The target was a DUF3303 domain-containing protein: MLFMIIERFRSGDAAPVYARFRSQGRLAPEGLKYISSWVSEDMSHCYQLMEADKTELLDEWMSNWKDLVDFEVVPVVTSAEASARAGKEEEKQCPQGSATE

The starting binder was an antibody Fv: VH: EVQLVESGGGLVQPGGSLRLSCAASGFTINDFLMNWVRQAPGKGLEWVGEIGNMGIFNTTHYAESVKGRFTISRDDSKNSLYLQMNSLKTEDTAVYYCARSGEGNKKKEKKKKKKNPWGQGTTVTVSS VL: DIVMTQTPLSLSVTPGQPASISCKSSQSLVNIDGITLLNWVLQKPGQSPQRLIYEASNRSSGVPDRFSGSGSGTDFTLKISRVEAEDVGVYYCMQFLTPWTFGQGTKLEIK

Co-folded model of the target and the binder:
Amino acid sequence: MLFMIIERFRSGDAAPVYARFRSQGRLAPEGLKYISSWVSEDMSHCYQLMEADKTELLDEWMSNWKDLVDFEVVPVVTSAEASARAGKEEEKQCPQGSATE
Amino acid sequence: EVQLVESGGGLVQPGGSLRLSCAASGFTINDFLMNWVRQAPGKGLEWVGEIGNMGIFNTTHYAESVKGRFTISRDDSKNSLYLQMNSLKTEDTAVYYCARSGEGNKKKEKKKKKKNPWGQGTTVTVSS
Amino acid sequence: DIVMTQTPLSLSVTPGQPASISCKSSQSLVNIDGITLLNWVLQKPGQSPQRLIYEASNRSSGVPDRFSGSGSGTDFTLKISRVEAEDVGVYYCMQFLTPWTFGQGTKLEIK
């Protein structure tokens, strides 16, 4: 399952975050995978794509950072998956093989 | 077992370029701040730069002596770290090491704990 | 930048005798979690660096118990209770609270 994690730095000061990261790394449990991330141009937010089989892994990870970071979790799918779901709905309404794949 | 293996060193002329690689095993490279460190012949250890997770911050930082000439990157699919060295100078002659920062999640790494977060090094010689 | 100052820069020790190396930082190395972000690294002749002590006082796996680290805040000490021939090399303290900085190194030799 894919999740977009929206992170906001509580104090605006990155130094404590980097110091913990230098000491302990990401503190991510086994099975929680980092895919990619983006930072807002004003440096106030991070948008992080992660993969996990269960949400408990996200909760464990976030518990290590909640003193420094506010989190919002948004379940997501790829654009290809979203398109495939829409094509299956069209296929049900139009039985000729216009959406056979 | 945590392991780091550097490669790509060699002889290059001043003004040339070279790309070093660091292959990591036993841990996920993207979960840590990773560092390049060098040692010129007969000299001490010198920090070159760091790269970390883009998710919290853009975390590439460089020593002033290499800023603008060296670029650190990573490929998470290959669990590898890279150092692109451009406009090389004779004072860049050194053994280059990659190294992991910190201990990580002790719970996660308990079975895979290893002694040394440093690689074995790769030699860069910049001379005419 | 956090400046790391080692003393002495060179040390010559009779086998079986103790050795002590001092490291002083220009500011406290304690992070928000109360962890002291100081490591000791040994480089034996012809070898890559190896971590001896992490987080001021914890021995790395496989490091003999004759090595010990201590100190707090800005003042740190590496002690070898009884120096052996295999302990020859250059000892570095380093901080990782900010981008890494190293001490100048202490060369340990057997007399």

Binder residues are marked HC (heavy chain) or LC (light chain), and unmarked residues belong to the target. Numbering is sequential along each chain.

The site centred on a target helix, A14 to Q24, and the loop after it. CDR-H2 met a largely hydrophobic patch including F9, A14 and Y18, while CDR-H1 lay against G25 and R26 in the loop. HC E50 formed a salt bridge with R22, and LC D33 another with R20.

All structures, and whether a substitution strengthened, weakened or preserved binding, were computed rather than measured. Each variant was built on and compared with the best design so far, called the reference.

## Variant 1: HC M54A

With HC M54A, the binder was predicted to perform like the reference. In CDR-H2, methionine had made no steady target contact, whereas alanine sat against Y18 and F21. LC P99 also reached R22 and LC I32 left P16, without evident net benefit. The starting design remained the reference.

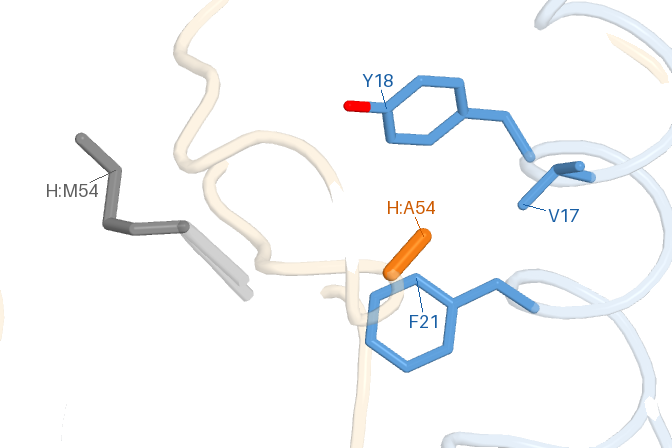
HC M54A near V17, Y18 and F21, with the old binder overlaid on the new pose, the old side chain gray, the new one orange and target residues blue. These views use one predicted model apiece and draw its polar contacts as dashes; the description keeps to bonds found in a majority of the models.

## Variant 2: HC M54F

The prediction for HC M54F was probably no real difference in affinity. Unlike methionine, the ring nestled among V17, F21, R26, W61 and W65. The contacts did not explain why this extra packing brought no advantage, and methionine stayed.

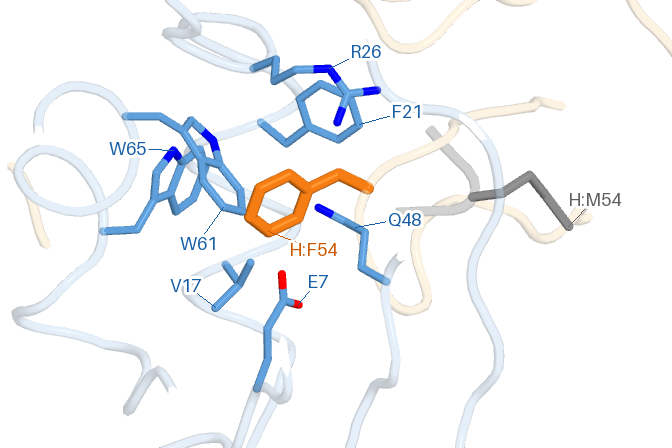
HC M54F near V17, F21, R26, W61 and W65, with the old binder overlaid on the new pose.

## Variant 3: HC F57W

The HC F57W variant was modelled to bind as tightly as the reference. Tryptophan covered F9, A14 and Y18 from CDR-H2, just as phenylalanine had. The larger ring apparently found nothing more to grip and was not kept.

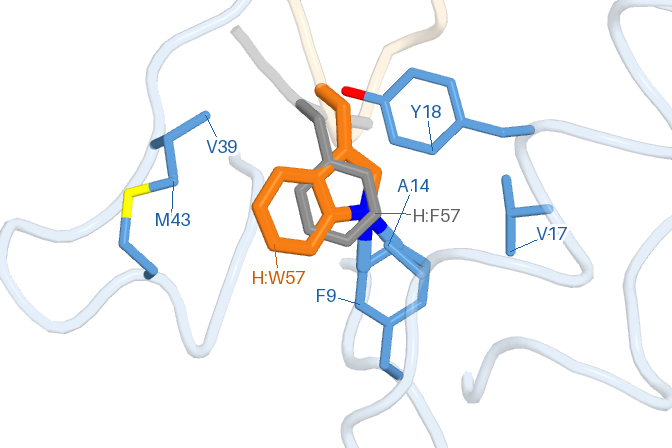
HC F57W beside F9, A14 and Y18.

## Variant 4: HC E103Y

Assessed computationally, HC E103Y matched the reference. Both residues formed a backbone-to-backbone hydrogen bond from CDR-H3 to S23. Such a bond needs no particular side chain, which probably explained the tolerance. Glutamate was retained.

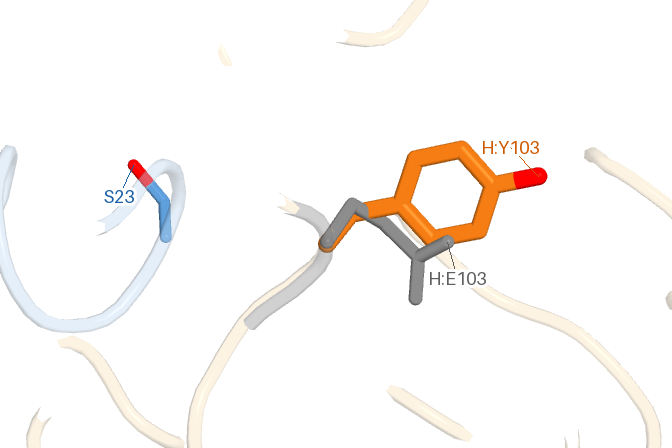
HC E103Y next to S23.

## Variant 5: HC I56M

For HC I56M, the computed reading was probably unchanged affinity. Isoleucine in CDR-H2 had touched F9, and the longer, more flexible methionine added V39, H45 and C46. The cost of ordering that chain may have offset its reach, and the reference stood.

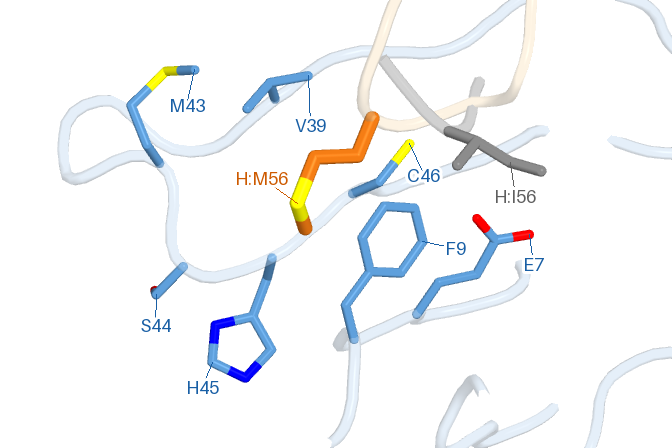
HC I56M among F9, V39, H45 and C46.

## Variant 6: LC T98G

The complex carrying LC T98G was predicted to be as tight as the reference. Threonine in CDR-L3 had only grazed R22, whereas the glycine backbone hydrogen-bonded to it. HC L33 gained Y18, and LC I32 lost P16. These shifts may have balanced out, and threonine stayed.

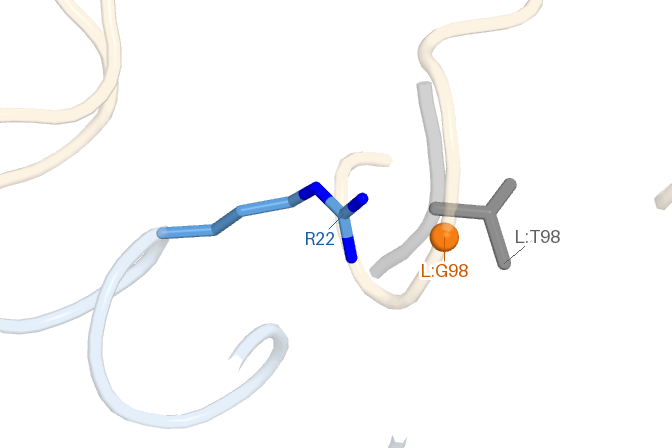
LC T98G beside R22.

## Variant 7: HC F57N

With HC F57N, predicted performance was level with the reference. The small polar amide kept Y18 but gave up the ring's contacts with F9 and A14, while LC P99 gained R22 and LC I32 lost P16. The ring thus seemed dispensable, though it was retained.

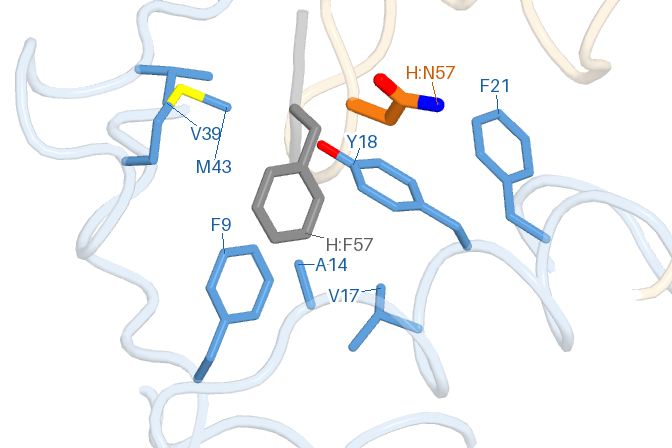
HC F57N near F9, A14 and Y18.

## Variant 8: HC F57V

The prediction for HC F57V was probably no real change in affinity. Valine likewise held only Y18, while the HC G55 backbone gained a hydrogen bond to Q48 and LC I32 left P16. Every residue tried here touched Y18, suggesting that reaching farther mattered little. The reference was unchanged.

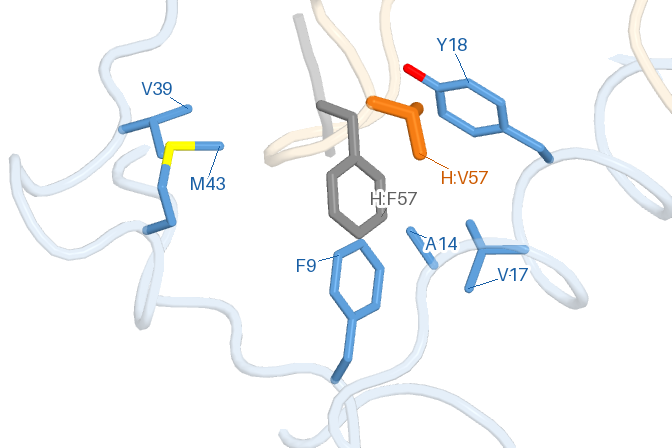
HC F57V near F9, A14 and Y18.

## Variant 9: HC D31N

The HC D31N variant was predicted to bind more tightly and became the reference. In CDR-H1, aspartate had held R26 through a backbone-to-backbone hydrogen bond, packing and a salt bridge. Asparagine kept the first two and replaced the salt bridge with a hydrogen bond.

Packing was lost between HC N30 and Y34, HC S101 and R22, and LC L37 and A19, so the gain hardly reflected broader contact. A neutral amide is cheaper to strip of water than a carboxylate, which may have favored asparagine.

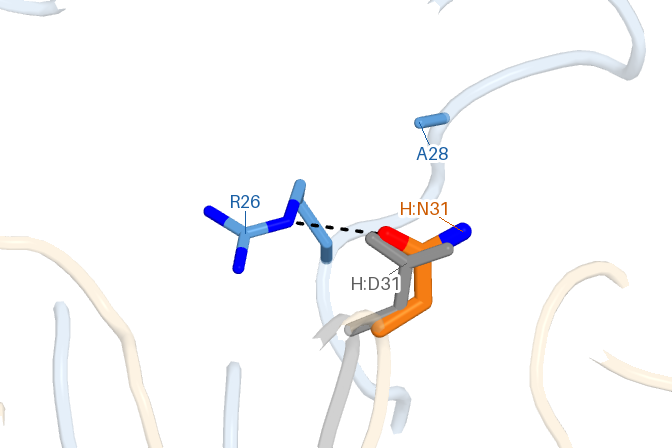
HC D31N beside R26 and A28.

## Variant 10: HC F32P

Assessed computationally, HC F32P underperformed the reference. Phenylalanine had rested on G25, while proline merely brushed F21 and G25. HC N30 lost its backbone hydrogen bond to R26, and HC N31 lost its packing and a hydrogen bond there, though it gained one to the R26 backbone.

Proline restricts the backbone and lacks an amide hydrogen, so it plausibly distorted CDR-H1. New packing by HC H61 on Y18 and HC S101 on R22 did not compensate, and the substitution was dropped.

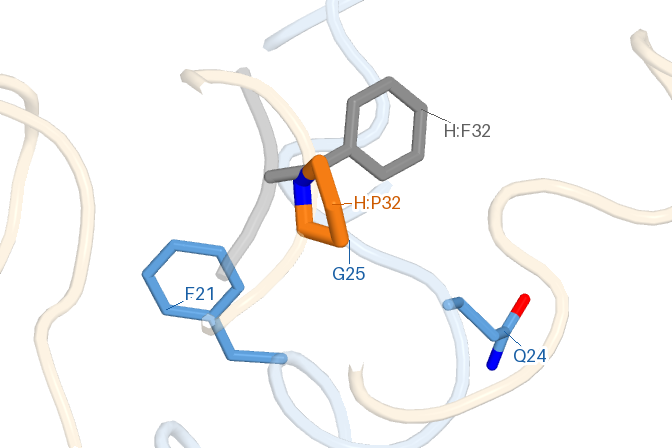
HC F32P near F21, Q24 and G25.

## Variant 11: HC G52I

For HC G52I, the computed reading was a probable gain in affinity. Glycine in CDR-H2 had scarcely reached F21, whereas isoleucine pressed against both Y18 and F21, and HC L33 gave up its own F21 contact. The branched hydrocarbon likely filled a gap beside the two aromatic rings. This variant became the reference.

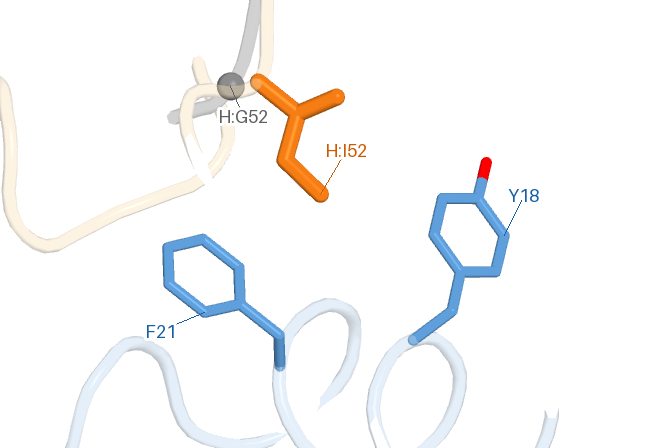
HC G52I beside Y18 and F21.

## Variant 12: HC L33Q

The complex carrying HC L33Q was predicted to be far weaker than the reference. Leucine in CDR-H1 had lain against R22, and glutamine touched both F21 and R22. HC I56 gained C46, and HC S101 gained packing and a hydrogen bond at R22. However, the hydrogen bonds from LC N31 to S23 and from the LC T98 backbone to R22 disappeared.

Burying an amide with no hydrogen bond to the target may have been costly and unsettled the light chain's hold. Leucine stayed.

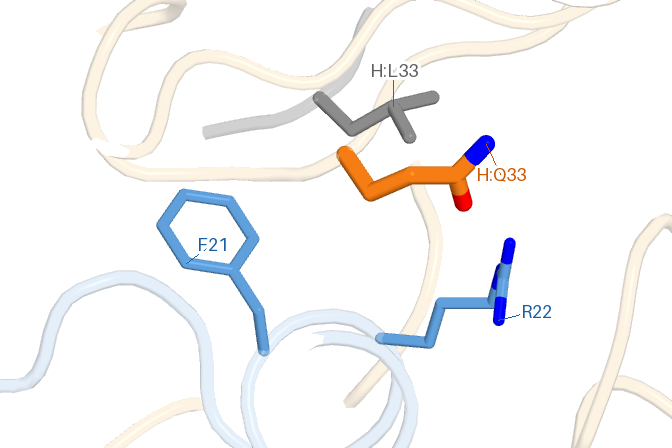
HC L33Q beside F21 and R22.

## Variant 13: HC K108R

With HC K108R, the binder was expected to perform like the reference. Arginine preserved lysine's salt bridge from CDR-H3 to E60 and added packing against P29. Either positive side chain seemed to serve, and lysine was kept.

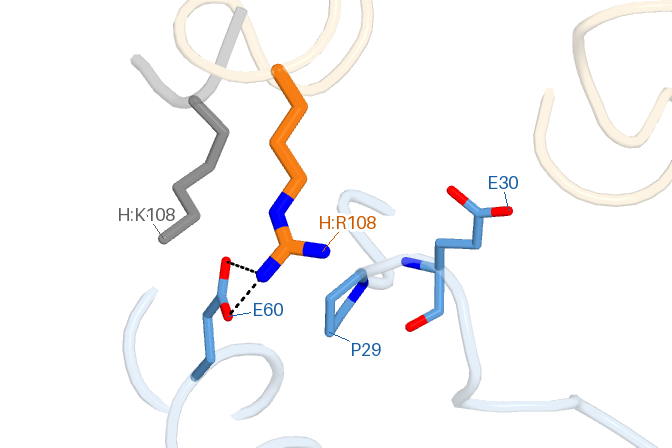
HC K108R near P29, E30 and E60.

## Variant 14: LC D33Q

The prediction for LC D33Q was probably no real difference in affinity. Aspartate in CDR-L1 had paired with R20 but sat near the like-charged D67. Glutamine instead leaned on R20 and hydrogen-bonded to its backbone, while LC N31 lost its bond to S23 and LC I35 left Q24. Relief from repulsion may have balanced the losses, and aspartate remained.

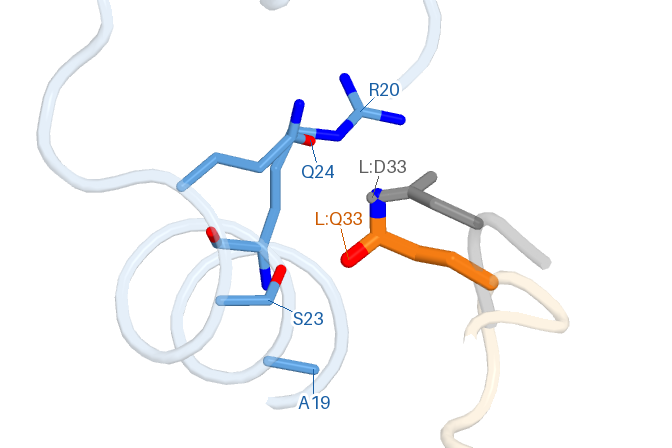
LC D33Q near R20, S23 and Q24.

## Variant 15: HC M54A

Built on the current reference, the HC M54A variant was predicted to bind more tightly and was adopted. Methionine had by now come to lie against V17, Y18 and F21. Alanine touched only F21, and LC I32 gained A19.

The same substitution had been neutral in variant 1, before HC D31N and HC G52I. With HC I52 also occupying Y18 and F21, a smaller neighbour may have relieved crowding, although no variant isolated that pairing.

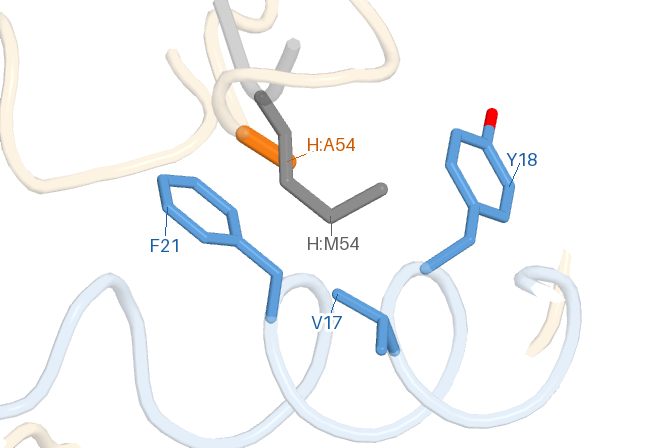
HC M54A near V17, Y18 and F21.

## What the predictions favored

The best design combined HC D31N, HC G52I and HC M54A, and ranked far above the start with a confidently predicted interface: VH: EVQLVESGGGLVQPGGSLRLSCAASGFTINNFLMNWVRQAPGKGLEWVGEIINAGIFNTTHYAESVKGRFTISRDDSKNSLYLQMNSLKTEDTAVYYCARSGEGNKKKEKKKKKKNPWGQGTTVTVSS VL: DIVMTQTPLSLSVTPGQPASISCKSSQSLVNIDGITLLNWVLQKPGQSPQRLIYEASNRSSGVPDRFSGSGSGTDFTLKISRVEAEDVGVYYCMQFLTPWTFGQGTKLEIK

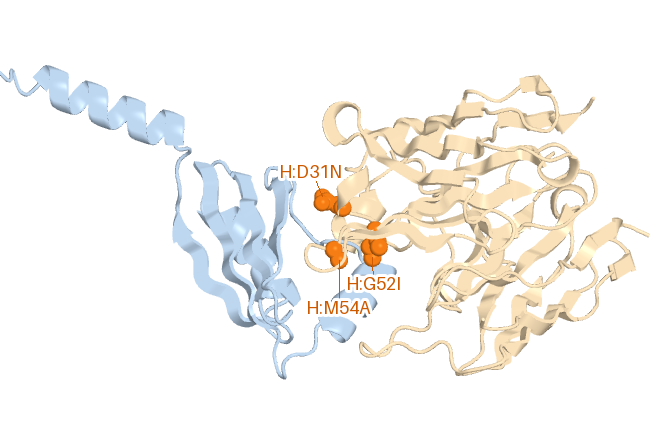
The whole final complex, with the target pale blue, the binder pale orange and side chains that differ from the start as orange spheres.

At Y18 and F21, the predictions favored a fitted hydrophobic surface: isoleucine at HC 52 and, alongside it, a small alanine at HC 54. At the target loop, they favored neutral HC N31 hydrogen-bonding to R26, with HC F32 resting on G25.

R22 was held by nonpolar HC L33, a salt bridge from HC E50 (never varied) and the backbones of LC L97 and LC T98. HC 56, HC 57, HC 103, HC 108, LC 33 and LC 98 tolerated the alternatives tried, and extra contact alone did not ensure better predicted binding.

The predictions argued against proline at HC 32, a long methionine at HC 54 once HC N31 and HC I52 were present, and above all polar glutamine in place of HC L33.